# Exploring a minibinder against a DUF2948 protein

The target is a DUF2948 domain-containing protein from Candidatus Paracaedibacteraceae, possibly one domain of it: MDTHKLKPLKLIAKDLEDLQILAAHLQDAILPFMSMQYDAETKTFRALANRFCWEHVEMEFEGDPLYHRVHSGLEIHNVDKVLHKGFDLTNEAQDYNLLTLHGEIEGAIHLVFSGGSEIRVETDDIHLHLGDVQHPWPTRHKPKHIHEHLEDLKDVS

The starting binder is a 90-residue minibinder: NDYYSEFENSPESNPLVTLYFALLVAQQNEDEEEIKEAMRRASKKFPKNSPIAQAILRYLSGDIDLDELIRELEREAERFERRFGGRFRR

Modelled complex:
């Protein structure tokens, strides 16, 4: 399988609708705590992500599903303040699984992680970049969460 | 107990994060002047004699082209990943 031929993702979100699309691409991404940074001078929040390539989820190799992950950079601009809760600050090596990312009417972007960890990014001008770095690698594992199985509930009815 | 804390201002960049974002710009930006400006900012975040800073400075001086810069930054990213046990690949 030649993963170098997969087109890298490059997304810019400038409003709430764009943000929902960007958030869908980040579902079940793994974000190392040590990669999360806020620079108040540039008003920029950054993080690295081990992102599941949802855009290629239908690919197959030799008749079997083959999935991909890639390293991506998430950059949030126009950030006035970043708040967090539920992070273990004594373990900088800990990775956090991103469940969802959404905007709030009061001027915030909210990142919700499994296990109850949260980041609140305060901004009144939505401007995010998500971009893939280097090349995807293959995996046989597809992420699975309760929210993704609403269709399964319909099938059993 | 459901108390938010302020995320600390981190003016000192994590070297891995800086390297990955420099690589992202070099690979995906189409405007060479924007690439050069991003490389100038990134070079300041590394020790002057580091392989990363030197590769960037050679690119800015015209001694190497963008493709060679990308290869150098990719090599440094691999070194960084080996040192930290490949936590970005699972």
């Amino acid at each position: 399988m030649d993963t170098h031929k997969l087109k890298p993702l490059k997304l810019i979100a400038k409003d709430l609708e764009d943000l929902q699309i960007l958030a869908a691409h980040l579902q079940d991404a793994i974000l190392p705590f040590m990669s999360m940074q806020y620079d108040a001078e540039t008003k920029t929040f950054r993080a690295l992500a081990n992102r599941f390539c949802w855009e290629h989820v239908e690919m197959e190799f030799e008749g079997d599903p083959l999935y991909h992950r890639v390293h991506s950079g998430l950059e949030i601009h126009n950030v006035d303040k970043v708040l967090h809760k539920g992070f273990d600050l004594t373990n900088e090596a800990q990775d956090y699984n991103l469940l969802t990312l959404h905007g709030e009417i009061e001027g915030a972007i909210h990142l919700v992680f499994s296990g109850g960890s949260e980041i609140r990014v305060e901004t009144d001008d939505i401007h995010l970049h998500l971009g893939d770095v280097q090349h995807p690698w293959p995996t046989r594992h597809k992420p699975k969460h309760i929210h993704e199985h609403l269709e399964d509930l319909k099938d059993v009815s | 107990n459901d108390y938010y804390s302020e995320f600390e201002n981190s003016p000192e960049s994590n070297p891995l994060v800086t390297l990955y974002f420099a690589l992202l710009v070099a690979q995906q930006n189409e405007d060479e002047e924007e690439i050069k400006e991003a490389m100038r900012r990134a070079s300041k975040k590394f020790p002057k004699n580091s392989p990363i800073a030197q590769a960037i400075l050679r690119y800015l001086s015209g001694d190497i082209d963008l493709d060679e810069l990308i290869r150098e930054l990719e090599r440094e990213a691999e070194r960084f990943e080996r040192r930290f046990g490949g936590r970005f690949r699972r």

The site is mostly strands, with a short helix and some loops. The binder's N-terminal loop runs along target K81 to K85. Its first helix lies across target L48 and G73 and reaches the stretch from G131 to Q134, while its C-terminal loop sits by target P32, N50, H71 and D95.

Every structure and binding effect described here is computed, not measured. Each mutant is built on and compared with the reference, the best design so far. Mutations always refer to the binder.

## F7I

Q: What happens when F7, in the N-terminal loop, becomes isoleucine?

A: Predicted binding is stronger, and this mutant becomes the reference. I7 gives up the ring's contacts with target F33 and M36 but keeps target V82 and H84, including the backbone hydrogen bond to V82. The local contacts do not explain the gain, though distant binder R87 adds a hydrogen bond to target N50.

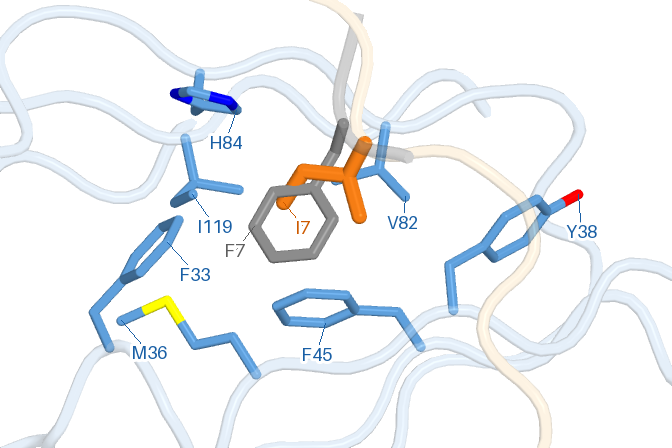
F7I near target F33, M36, V82 and H84, with the old side chain gray, the new one orange and target residues blue. The close-ups each come from a single predicted structure, whose polar contacts are dashed; only those that persist from model to model count as bonds in the text.

## L24H

Q: How does histidine fare in place of L24, on the first helix?

A: Predicted binding is much weaker. Leucine rests against target G131 and V133. Histidine hydrogen-bonds to the G131 backbone and reaches target G73 and E75, but leaves V133. A polar ring seems a poor substitute for leucine's nonpolar fit.

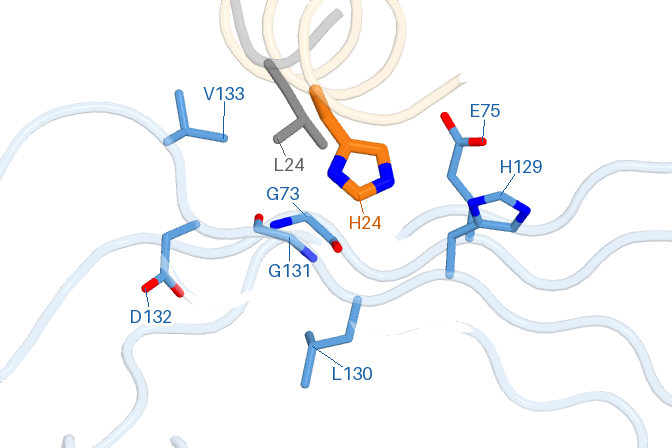
L24H with target G73, E75, G131 and V133.

## L24P

Q: What about proline at that position?

A: This mutant has weaker predicted binding. P24 touches target V133 but loses G131, and binder N-to-C neighbors Q27 and Q28 lose hydrogen bonds to the backbones of target Q134 and L9, respectively. Proline is short and has no backbone NH, so it may both underfill the spot and disturb the helix.

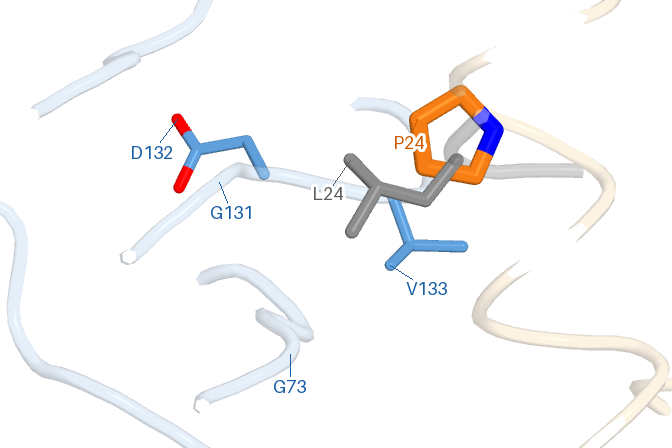
L24P with target G131 and V133.

## F84M

Q: What does methionine do in place of F84, in the C-terminal loop?

A: It makes predicted binding weaker. Both side chains contact target P32 and M34, but nearby binder R87 loses its contact and a hydrogen bond with target D95. A rigid ring may steady this loop better than a flexible chain.

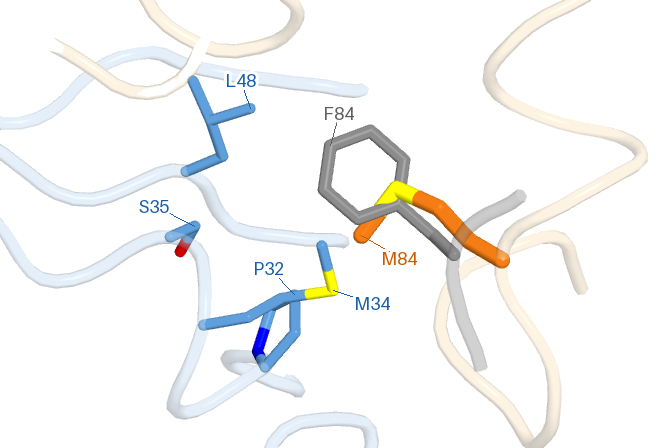
F84M with target P32 and M34.

## G86I/F88S

Q: How does the same loop respond to G86I/F88S?

A: Predicted binding becomes far weaker. F88 nestles among target P32, L48, A49, N50 and H71, whereas serine only grazes target I30 and N50. I86 makes no lasting contact, and binder R87 loses its backbone hydrogen bonds. Removing the ring is a likely cause, but replacing a flexible glycine could also matter.

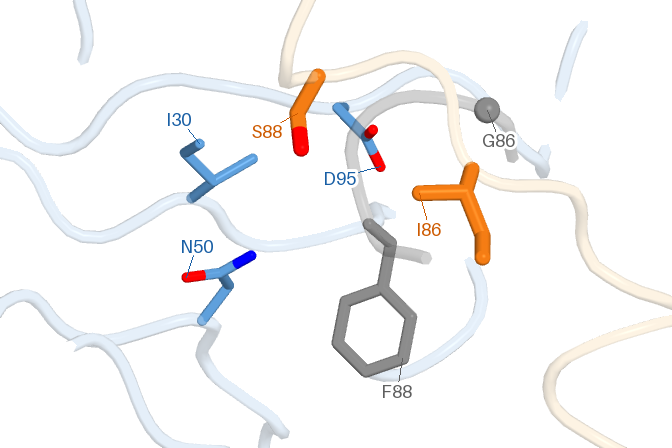
G86I/F88S near target I30, N50 and D95, with the old binder laid onto the new pose.

## D2G/Y4W/Q27N

Q: What follows from combining D2G and Y4W, near the N-terminus, with Q27N on the first helix?

A: Predicted binding is stronger, and all three carry into the new reference. W4 keeps tyrosine's contacts with target L83, H84, K85 and R120, and trades a hydrogen bond to target E118 for packing against E118 and H110. N27 bonds to the backbone of target V133 instead of Q134, while position 2 stays peripheral. The broader ring plausibly helps, but no mutation is tested alone.

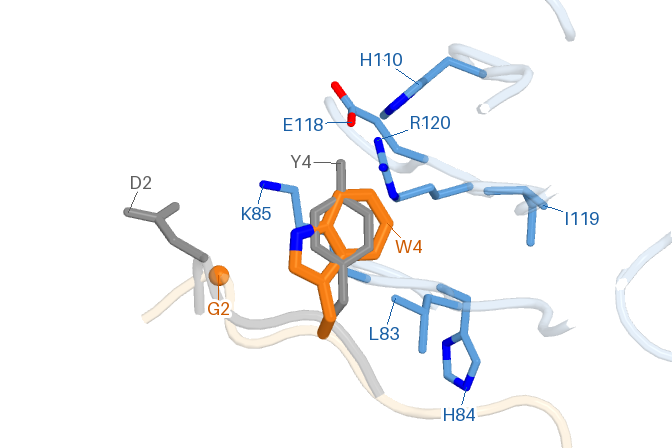
Y4W and D2G with target L83, K85, H110, E118 and R120.

## F21I/R87I

Q: What if F21 on the helix and R87 in the C-terminal loop both become isoleucine?

A: The result is much weaker predicted binding. F21 spans target R46, L48, G73 and E75, while I21 reaches only R46. R87 hydrogen-bonds to target N50, D95 and N97, while I87 loses those bonds and settles against target P32 and M34. Either loss could be responsible.

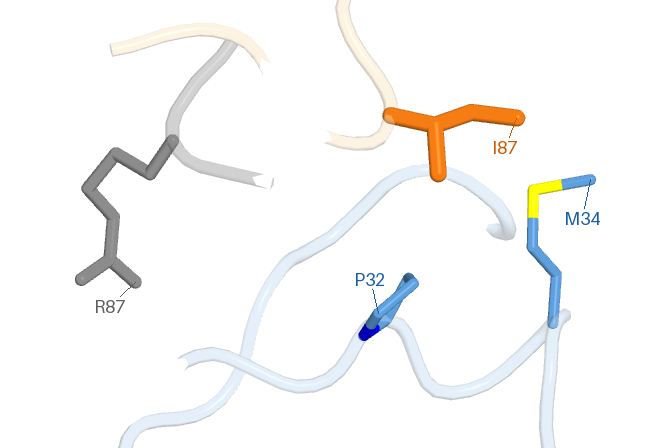
R87I near target P32 and M34, with the old binder laid onto the new pose.

## Y3F/I7V

Q: How does the N-terminal loop take Y3F/I7V?

A: Predicted binding is essentially unchanged, and the reference stays. Position 3 only brushes target H84 and K85 with either ring. Valine, branched like isoleucine but a carbon smaller, preserves the contacts with target V82 and H84.

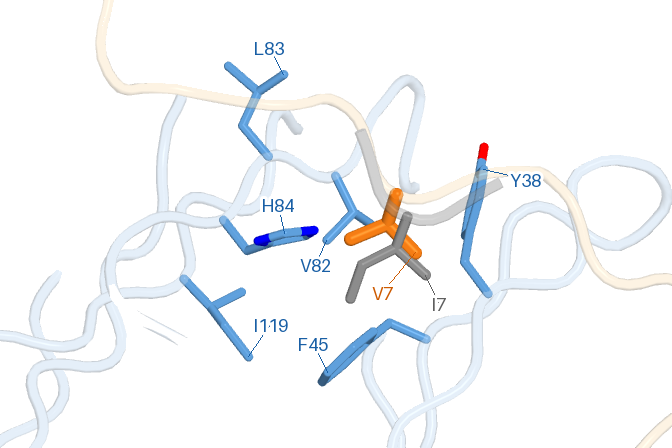
I7V with target F45, V82 and H84.

## L23W/R87L

Q: What comes of pairing L23W on the helix with R87L?

A: Predicted binding is substantially weaker. Despite its size, W23 keeps only target V133 and loses Q134. L87 touches target M34 in place of arginine's hydrogen-bond network. The echo of R87I suggests that a nonpolar side chain is unsuited here, though both mutants carry a second mutation.

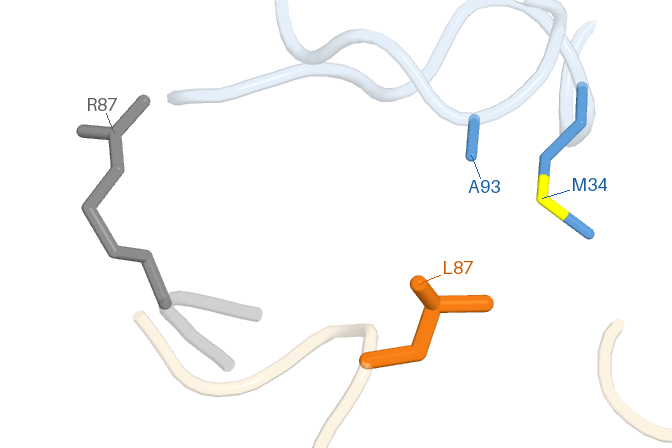
R87L near target M34 and A93, with the old binder laid onto the new pose.

## E6F/R90Q

Q: What is the effect of E6F and R90Q, at opposite ends of the binder?

A: Together they give weaker predicted binding. F6 touches target K81 and L83 as glutamate does, but has no negative charge to complement the lysine. Q90 has a backbone hydrogen bond to target W137, yet loses arginine's packing there and its hydrogen bond to target Q134. The two effects cannot be separated.

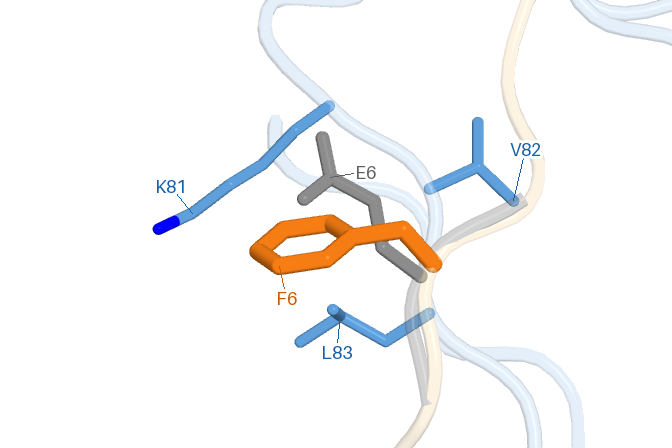
E6F with target K81, V82 and L83.

## S5Q/Y20N/F88N

Q: How do three amide side chains fare, at S5, Y20 and F88?

A: Predicted binding turns much weaker. Q5 retains the backbone hydrogen bond to target H84, and N20 keeps target L48 and V133 but loses H71. N88 has no stable contact, and binder R87 again loses its backbone hydrogen bonds. As with F88S, the missing ring at 88 is the leading suspect.

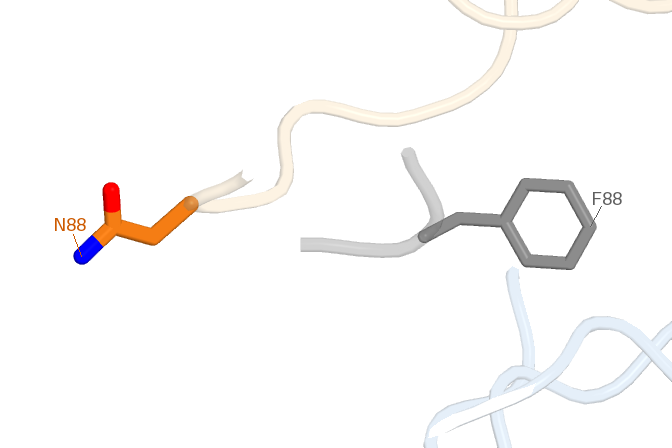
F88N, with the old binder laid onto the new pose and no target residue close enough to draw.

## G2A/N14D

Q: What do G2A and N14D, both ahead of the first helix, do?

A: They leave predicted binding far weaker. Position 2 still only skims target K85. N14 lightly touches target M34 and Q37, while D14 sits against M34. The contacts do not explain so large a drop, although placing a charge against methionine may be costly.

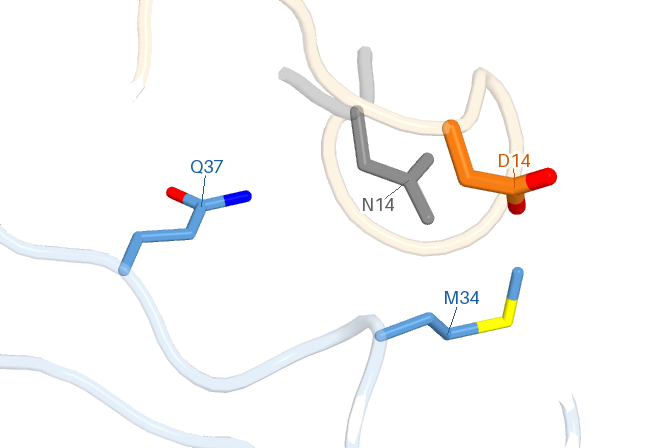
N14D with target M34 and Q37.

## L23F/Q28Y/E81A

Q: What happens with L23F and Q28Y on the first helix, plus E81A on the fourth?

A: Predicted binding is much weaker. F23 loses target Q134, and A81 loses target H71. Y28 gains target P8 and still bonds to the backbone of target D132, but no longer to that of L9. Binder N27 also lets go of target V133. Larger rings may crowd this end of the helix, but the blame could be shared.

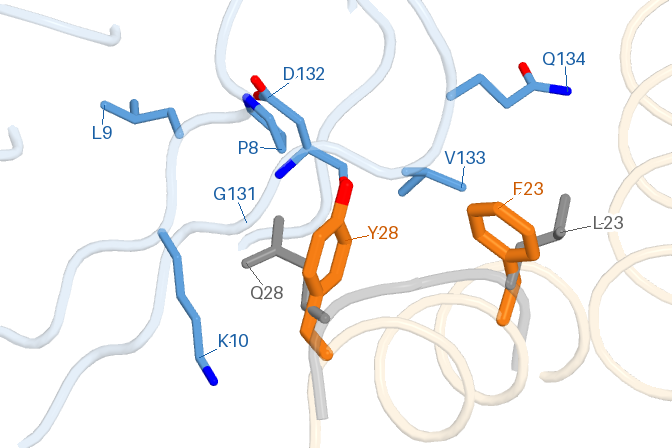
Q28Y and L23F with target P8, L9, K10, D132, V133 and Q134.

## F88Y

Q: What does adding a hydroxyl to F88 do?

A: Predicted binding comes out far weaker. Y88 keeps the ring's neighbors, but hydrogen-bonds to target H71 through its side chain instead of its backbone. Binder E81 loses target H71, and binder V17 and L23 also shed contacts. These modest shifts only partly explain the drop; the pocket may be too snug for a hydroxyl.

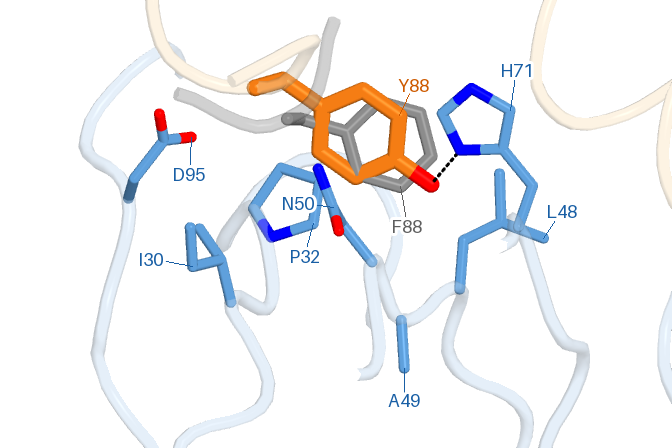
F88Y with target P32, L48, A49, N50 and H71.

## Q28I

Q: How does isoleucine fare in place of Q28?

A: This mutation gives much weaker predicted binding. Glutamine hydrogen-bonds to the backbones of target L9 and D132 and lies against target K10. Isoleucine's side chain cannot form such bonds and meets target H129 instead, while binder F21 loses target G73 and E75. The amide appears to hold the helix in position.

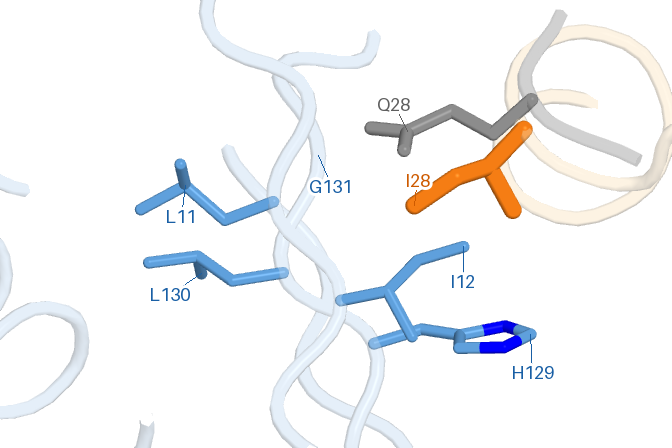
Q28I near target H129 and G131, with the old binder laid onto the new pose.

## Y3K/I7L

Q: What does Y3K/I7L do in the N-terminal loop?

A: Predicted binding is stronger, making this the reference. K3 stays at the fringe. L7 keeps target V82 and H84 and adds F33, M36, Q37 and F45, while binder N9 moves its hydrogen bonding from the backbone of target A40 to those of F33 and M36. Leucine's shape probably suits this largely nonpolar pocket, though K3 may contribute.

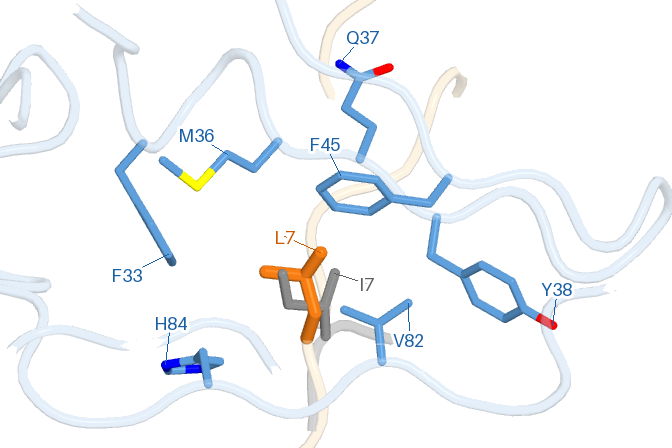
I7L with target F33, M36, Q37, F45, V82 and H84.

## E6I/L23A/R89E

Q: What results from E6I, L23A and R89E, spread over both terminal loops and the first helix?

A: Predicted binding is far weaker. I6 keeps target K81 and L83 but loses the charge. A23 hardly reaches target V133 and leaves Q134, and E89 drops arginine's faint contacts. Binder L7 also loses target M36, and binder N9 returns to target A40. No single mutation can be blamed.

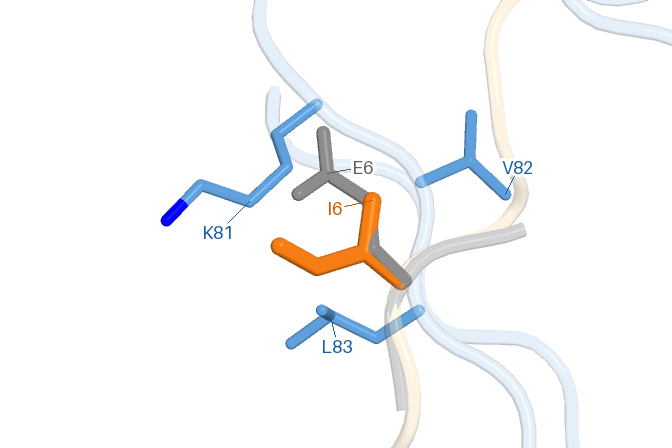
E6I with target K81, V82 and L83.

## The best design

The best design overall is the Y3K/I7L mutant. It differs from the start by D2G/Y3K/Y4W/F7L/Q27N, and its predicted binding is much stronger, with a confidently modelled interface.

Its sequence is: NGKWSELENSPESNPLVTLYFALLVANQNEDEEEIKEAMRRASKKFPKNSPIAQAILRYLSGDIDLDELIRELEREAERFERRFGGRFRR

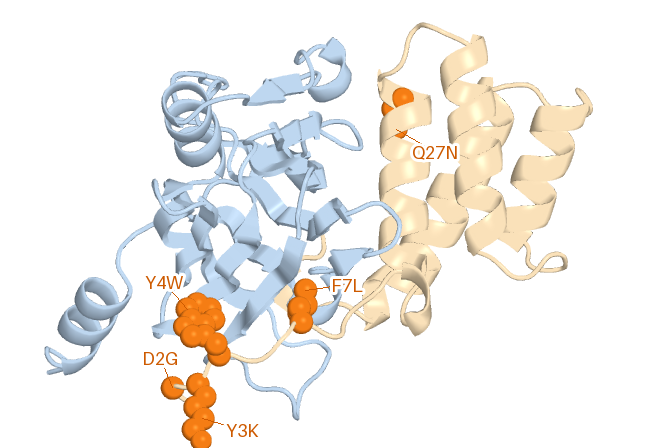
The whole final complex, with the target pale blue, the binder pale orange and side chains that differ from the start as orange spheres.

## What this target wants

In the binder's N-terminal loop, the predictions favor backbone pairing with target V82 and H84 and an aliphatic side chain at 7, with leucine reaching furthest among those tried. A broad ring at 4 also appears useful, though tryptophan is only tested alongside other mutations.

On the first helix, they favor leucine at 24 against target G131 and V133, and glutamine at 28 to bond with the backbones of target L9 and D132. Keeping F21 and L23 has more tentative support. In the C-terminal loop, they favor phenylalanine at 84 and 88, around target P32, and probably arginine at 87 to engage target D95 and N97.

The mutations to avoid on these predictions are histidine or proline at 24, isoleucine at 28, methionine at 84 and tyrosine at 88. Combined mutants also argue against small polar residues at 88, nonpolar ones at 6 or 87, and aspartate at 14.